Q: The target is the large ribosomal subunit protein eL19 domain-containing protein from unclassified Candidatus Micrarchaeota: MTVQTIKRLAAKVLKCGENRVRIVDLAKARDSLTTDDVRGLIKEGAIQLKPSVGQSRAKARFKAERRNAGRRRGEGSRKGTYYAKHTLKQRWMKKARSQRGLLHQLKPRLVEGAYAKLYKMVKGNNFKAKRQLVLYVEENKLLK

The starting binder is a nanobody, numbered sequentially rather than by an antibody scheme: EVQLVESGGGLVQAGGSLRLSCVASGISASLDFMAWYRQPPGNERDWVATISLGRKRYADSVKGRFTVSRDNAKNTLYLQMNSLEPEDTATYYCWDILNLIWGQGTLVTVSS

Predicted complex (target, then binder):
Amino acid sequence: MTVQTIKRLAAKVLKCGENRVRIVDLAKARDSLTTDDVRGLIKEGAIQLKPSVGQSRAKARFKAERRNAGRRRGEGSRKGTYYAKHTLKQRWMKKARSQRGLLHQLKPRLVEGAYAKLYKMVKGNNFKAKRQLVLYVEENKLLK
Amino acid sequence: EVQLVESGGGLVQAGGSLRLSCVASGISASLDFMAWYRQPPGNERDWVATISLGRKRYADSVKGRFTVSRDNAKNTLYLQMNSLEPEDTATYYCWDILNLIWGQGTLVTVSS
Repeated sequence: MTVQTIKRLAAKVLKCGENRVRIVDLAKARDSLTTDDVRGLIKEGAIQLKPSVGQSRAKARFKAERRNAGRRRGEGSRKGTYYAKHTLKQRWMKKARSQRGLLHQLKPRLVEGAYAKLYKMVKGNNFKAKRQLVLYVEENKLLK
Repeated sequence: EVQLVESGGGLVQAGGSLRLSCVASGISASLDFMAWYRQPPGNERDWVATISLGRKRYADSVKGRFTVSRDNAKNTLYLQMNSLEPEDTATYYCWDILNLIWGQGTLVTVSS
């Protein structure tokens, strides 16, 4: 179960906004399948409700520190700099290279024909990350 | 890096039960995509069960008798094996599919 899904279920149970849900034990939370599982995690303290605050003094201090330290942009400016250094093609190649590495290691365990199919899918940018590649492989029973 | 250590294997009578454990350790250890395989003596390593994001799948030969589960707090994958048959005799391995890491295996012997 994804972190987003876990937060949505926990917010429904706690009757609060999703942004107020804190996942303390991510590993345990990921094994959750049902709302009852999420209720158990809340009871254990693995999922917690954040204190209700509008604006905190810590957030205000952080915003001021960022403005004083940066070129008036703070953390947002640093994210923009990241994209300026990496073209879409360079990011695509890094992603494809990582997925092809995983695919090559899986090859001895793949059913006949699966490697060629998956290789074309990686080239066609069908997977966001290695996790989606593995999920596809498992859902389609491509491992022997 | 991730390391997997299986335990819980041993000798058991036909019809008996065993619970195997696979403890994952290391930085960024995760149990998101895990599987159990087994290697009978003199045979290839065969798929037994998979747990992928909480969804569980089983080989037909073990369905209804084996249950895969995990305890994320302990970073441990389990295989509960009930109604064991001599044909279940094998070295059992856990596999972290995403990180491509195998455990060293634990031997299960089921006697008649």

Where is the site?

A: It spans the target's helical residues Leu102, Gln105, Leu106 and Arg109, a helical stretch from Lys130 to Glu139, and the tail through Lys144. All structures and outcomes here are computed, with no experiment behind them.

Q: In the binder's CDR2, what comes of glycine 54 to arginine with arginine 57 to asparagine?

A: Predicted affinity falls sharply from that of the parent, the best design so far. Gly54 has no steady contact, while Arg57 forms a salt bridge with target Glu138 and rests against Lys141. The mutant has no reliable pose, and neither edit can be singled out.

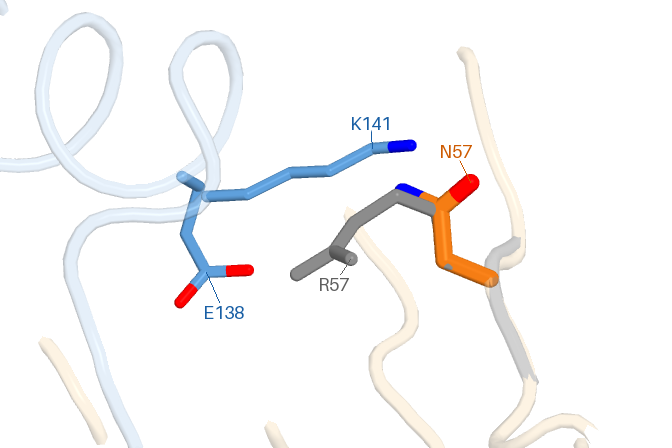
Arginine 57 to asparagine, overlaid on the parent's pose by target Glu138 and Lys141, with the old side chain gray, the new orange and target residues blue. Throughout, dashed lines are the polar contacts of just the one model drawn; the text goes by what most predictions agree on, which may be fewer bonds.

Q: And isoleucine 97 to glycine with leucine 100 to asparagine, in CDR3?

A: The mutant scores far below the parent. Ile97 lies against target Val134, Glu138 and Leu143, and Leu100 against Leu102, Gln105 and Leu106. No dependable pose emerges, plausibly because the edits strip nonpolar surface from largely hydrophobic patches.

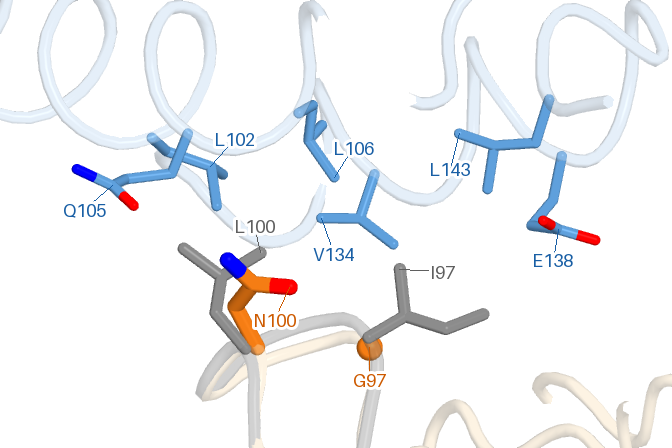
Isoleucine 97 to glycine and leucine 100 to asparagine, overlaid on the parent's pose near target Leu102, Leu106, Val134 and Leu143.

Q: What about aspartate 32 to tyrosine in CDR1, with isoleucine 51 to valine in CDR2?

A: Predicted affinity is lower. Asp32's salt bridge to target Arg131 disappears, the pose shifts, and Tyr32 meets target Asp31. Binder Leu98 gains Val134, but Trp95 loses Leu143 and Leu100 loses Leu106. Position 51 has no steady contact either way, so the lost charge is the likelier cause.

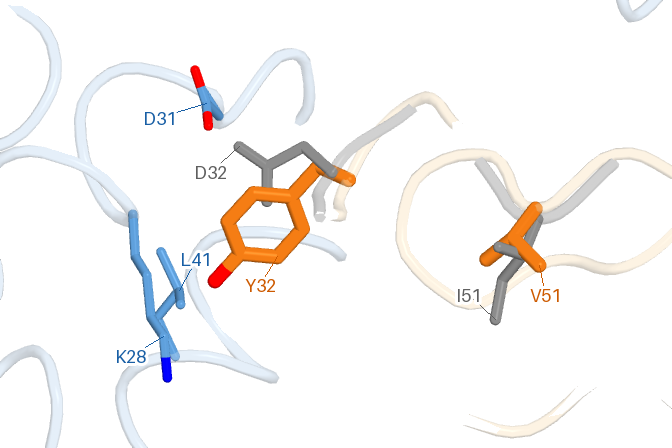
Aspartate 32 to tyrosine and isoleucine 51 to valine, with the parent overlaid on the new pose near target Lys28, Asp31 and Leu41.

Q: Leucine 98 to glycine, in CDR3?

A: This is predicted to diminish binding greatly. Leu98 leans on target Lys130 and Arg131, whose long stems offer nonpolar surface. The mutant cannot be placed with confidence; glycine probably removes that packing and may loosen the loop.

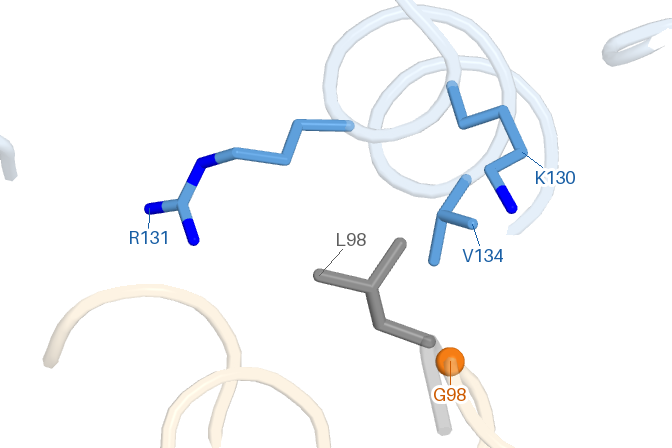
Leucine 98 to glycine, beside target Lys130, Arg131 and Val134.

Q: Serine 52 to aspartate with leucine 53 to phenylalanine, in CDR2?

A: The mutant is expected to be a much weaker binder. Ser52 grazes target Glu138, and Leu53 sits against Leu135. With no trustworthy pose, repulsion between Asp52 and Glu138 or crowding by the ring are only guesses.

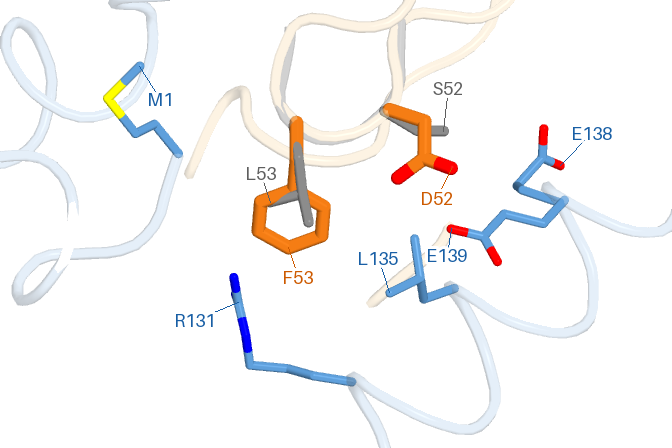
Serine 52 to aspartate and leucine 53 to phenylalanine, overlaid on the parent's pose near target Arg131, Leu135 and Glu138.

Q: Arginine 57 to lysine?

A: Predicted affinity falls steeply, and the pose becomes uncertain. Lysine keeps the charge that Arg57 offers target Glu138, so charge alone seems insufficient. Shape and hydrogen-bond geometry may matter more.

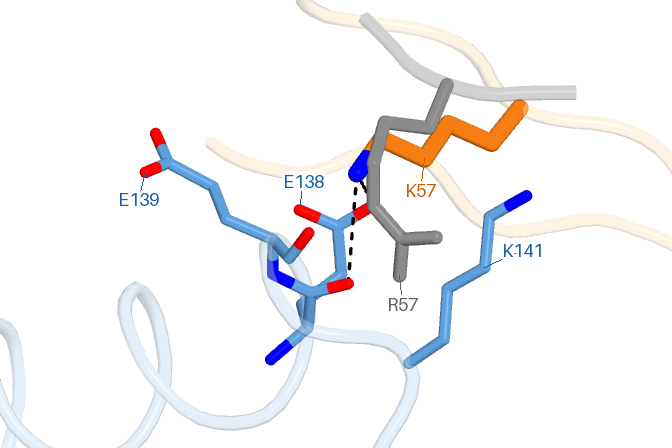
Arginine 57 to lysine, beside target Glu138, Glu139 and Lys141.

Q: Phenylalanine 33 to isoleucine in CDR1, with arginine 57 to asparagine?

A: Predicted affinity rises, and this mutant becomes the parent. Ile33 keeps phenylalanine's contacts with target Val134 and Leu135 but leaves Arg131. Asn57 trades the salt bridge for hydrogen bonds to Glu138's side chain and backbone, still touching Lys141. Binder Trp47 gains Leu143 and Lys144, while Trp95 loses Leu143 and Leu100 loses Leu106. Asn57 also appears in the low-scoring mutant with Arg54, so the credit goes to the pair.

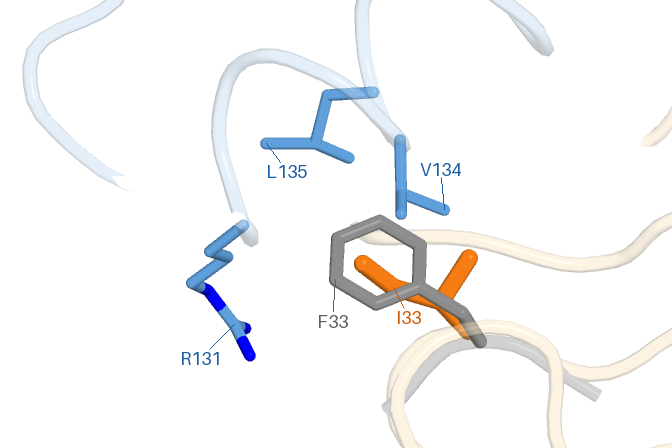
Phenylalanine 33 to isoleucine, beside target Arg131, Val134 and Leu135.

Q: Leucine 100 to valine?

A: Predicted affinity is essentially unchanged, and the parent stays. The shorter side chain keeps target Gln105 but lets go of Leu102, suggesting that contact contributes little.

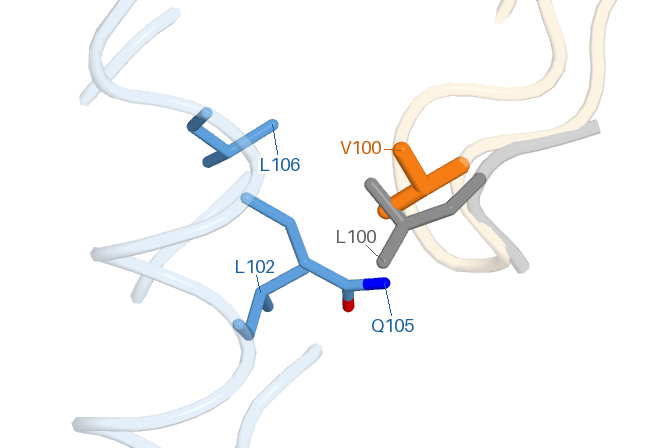
Leucine 100 to valine, beside target Leu102, Gln105 and Leu106.

Q: Leucine 53 to asparagine with asparagine 57 to leucine?

A: The mutant scores well below the parent and has no credible pose. Leu53 now only brushes target Arg131, whereas Asn57 hydrogen-bonds to Glu138. A leucine side chain cannot do that, making position 57 the likelier cause.

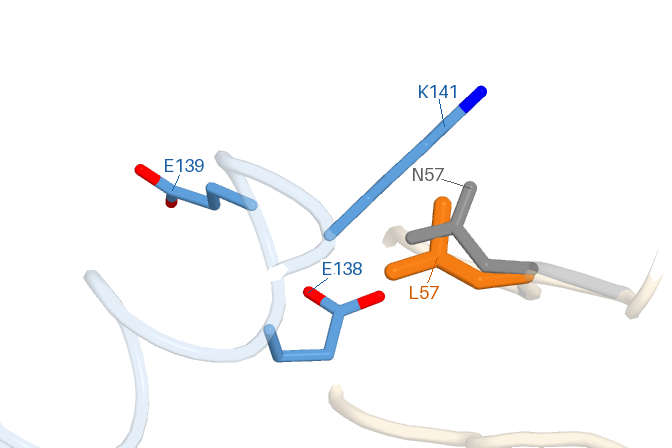
Asparagine 57 to leucine, overlaid on the parent's pose by target Glu138, Glu139 and Lys141.

Q: Isoleucine 33 to valine with arginine 55 to tyrosine, in CDR1 and CDR2?

A: Predicted affinity is far lower, with no settled pose. Ile33 covers target Val134 and Leu135, while Arg55 lies along Glu138 and Glu139, forming a salt bridge with the former. Either the reduced bulk or the lost charge could be responsible.

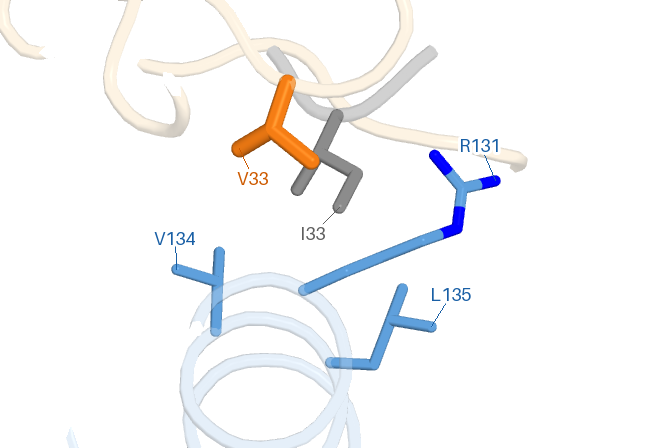
Isoleucine 33 to valine, beside target Arg131, Val134 and Leu135.

Q: Isoleucine 97 to methionine?

A: It is predicted to diminish binding. Methionine keeps target Val134 and additionally reaches Leu143, while binder Ser52 stops packing against Glu138. These contacts do not clearly explain the drop.

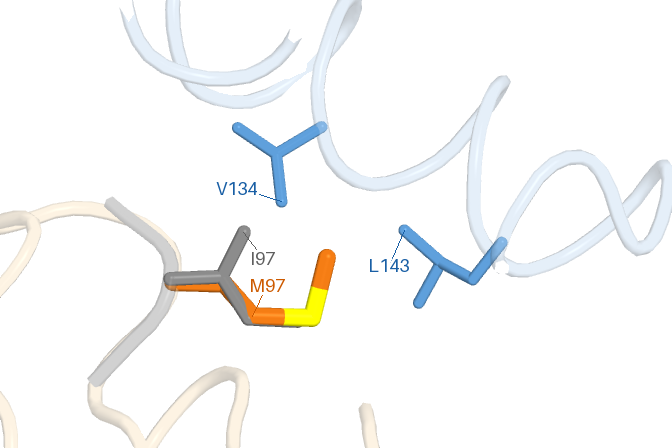
Isoleucine 97 to methionine, with the parent overlaid on the new pose by target Val134 and Leu143.

Q: Leucine 53 to aspartate?

A: This is predicted to boost binding, and it is carried forward as the parent. Where leucine only skims target Arg131, aspartate forms a salt bridge, joining binder Asp32 at that positive side chain. Charge pairing probably explains the gain. Binder Trp47 also picks up Lys141, and Ser52 meets Glu138 through a hydrogen bond instead of packing.

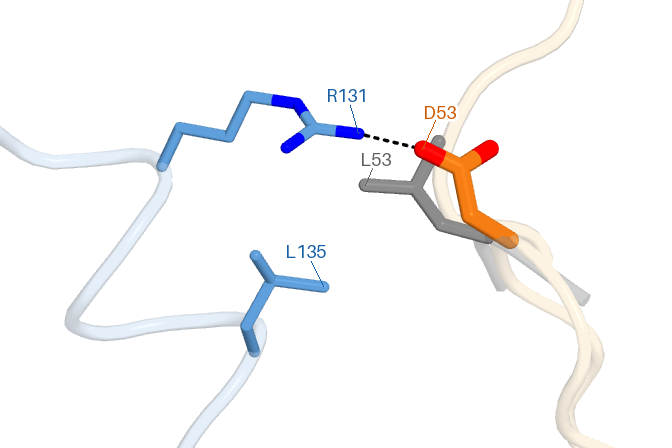
Leucine 53 to aspartate, beside target Arg131 and Leu135.

Q: Aspartate 53 to tyrosine?

A: Predicted affinity falls. Tyrosine hydrogen-bonds to target Arg131 and touches Leu135, but the salt bridge is gone and the pose moves. Binder Trp47 and Asn57 lose Lys141, and Asn57 loses its bond to the Glu138 backbone. A compact acid seems to fit better than a bulky ring.

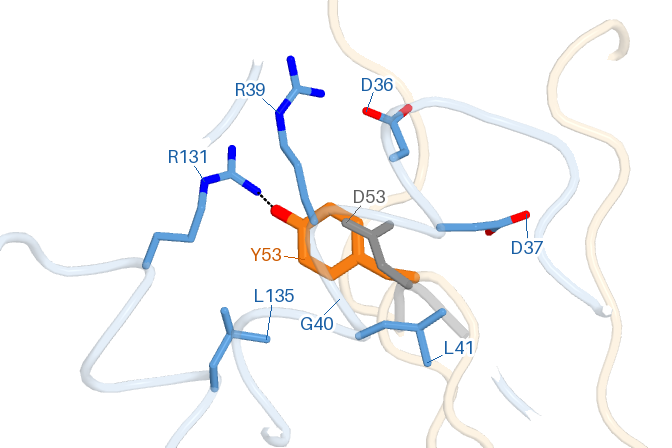
Aspartate 53 to tyrosine, with the parent overlaid on the new pose near target Asp36, Arg39, Arg131 and Leu135.

Q: Isoleucine 97 to methionine with asparagine 99 to lysine, in CDR3?

A: The mutant scores about level with the parent, which stays. Met97 again adds target Leu143 to Val134, and position 99 has no steady contact before or after. Binder Leu98 gains Val134, and Arg45 no longer sits near the like-charged Arg109. Methionine's earlier cost is absent, but Lys99 and the different parent could each account for that.

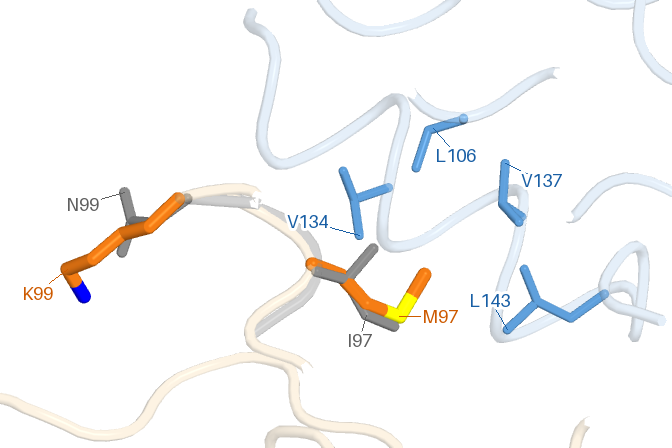
Isoleucine 97 to methionine and asparagine 99 to lysine, near target Leu106, Val134 and Leu143.

Q: Serine 28 to glycine in CDR1, with serine 52 to threonine?

A: Predicted affinity holds steady, so neither edit is kept. Position 28 stays clear of the target. Thr52 exchanges serine's hydrogen bond to target Glu138 for packing against Leu135 and Glu138, apparently an even trade. Binder Arg45 also comes to rest on Arg109.

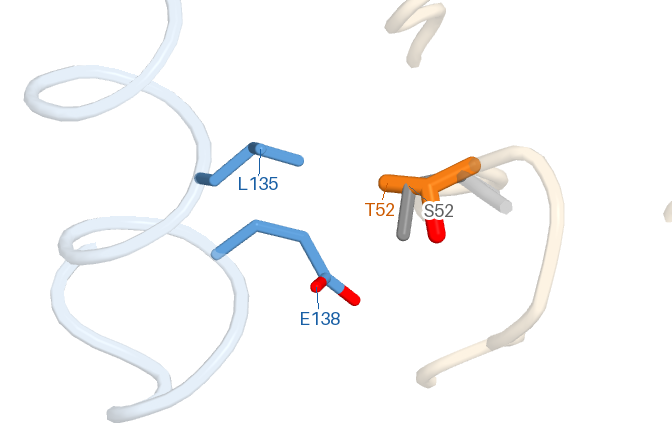
Serine 52 to threonine, beside target Leu135 and Glu138.

Q: Serine 30 to asparagine in CDR1, with leucine 100 to valine?

A: The mutant is expected to bind about as well as the parent, which remains. Neither residue at 30 engages the target, and Val100 again keeps Gln105 without Leu102. Binder Arg45 gains a backbone hydrogen bond with Arg109, while Trp47 loses Lys141.

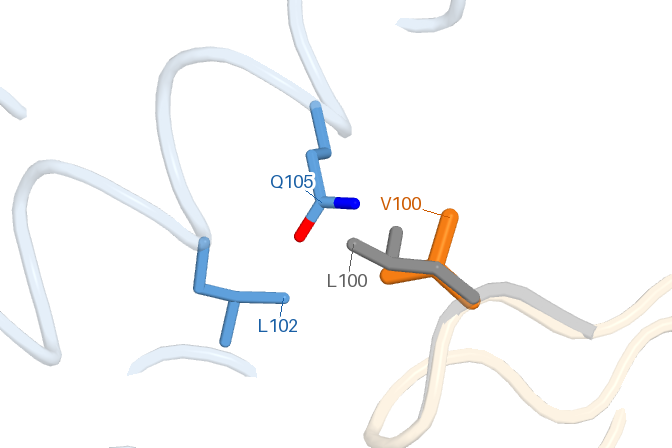
Leucine 100 to valine, with the parent overlaid on the new pose by target Leu102 and Gln105.

Q: Serine 52 to threonine with glycine 54 to arginine?

A: Predicted affinity barely moves, and the parent stands. Thr52 again swaps the hydrogen bond for packing on target Leu135 and Glu138, position 54 still makes no lasting contact, and binder Trp47 loses Lys141. Arg54 is tolerated here, so its earlier poor showing alongside Asn57 seems to depend on context.

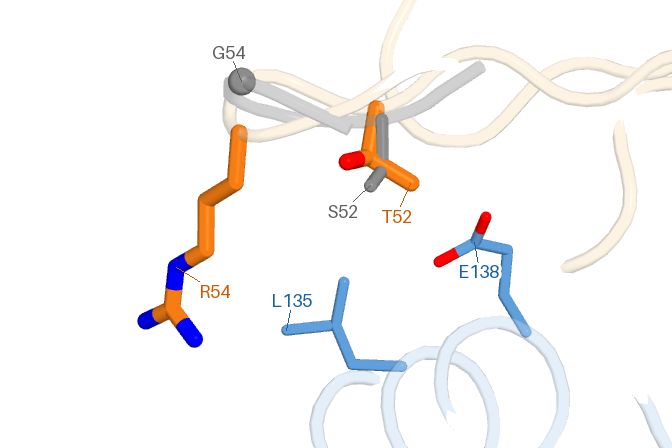
Serine 52 to threonine and glycine 54 to arginine, near target Leu135 and Glu138.

Q: Which design is best overall?

A: The one carrying phenylalanine 33 to isoleucine, leucine 53 to aspartate and arginine 57 to asparagine. It scores far above the start, with a moderately confident predicted interface: EVQLVESGGGLVQAGGSLRLSCVASGISASLDIMAWYRQPPGNERDWVATISDGRKNYADSVKGRFTVSRDNAKNTLYLQMNSLEPEDTATYYCWDILNLIWGQGTLVTVSS

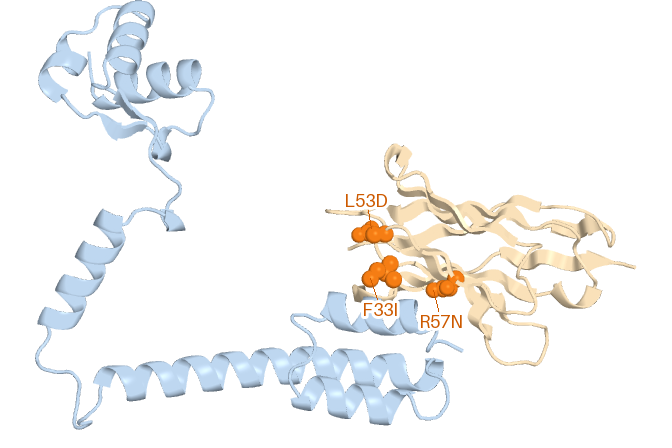
The final complex, with the target pale blue, the binder pale orange and side chains that differ from the start as orange spheres.

Q: What does this target want from a binder?

A: The predictions favor acids at binder positions 32 and 53, facing target Arg131. Around target Glu138 they favor Arg55's positive charge and Asn57's hydrogen bonding, the latter together with Ile33 over Val134 and Leu135. Nonpolar packing comes from binder Ile97 on Val134 and Leu98 on Lys130 and Arg131. Binder Tyr37 and Trp47 hold the target's tail, while Trp95 and Trp102 meet Arg109, though none of these four is varied.

There appears to be room for serine or threonine at 52, leucine or valine at 100, and some change at 28, 30 and 99. The clearest things to avoid are glycine at 98, tyrosine at 53 and lysine at 57. Paired edits also argue, less directly, against removing the charge at 32 or 55, putting leucine at 57, or stripping the nonpolar side chains from 97 and 100 together.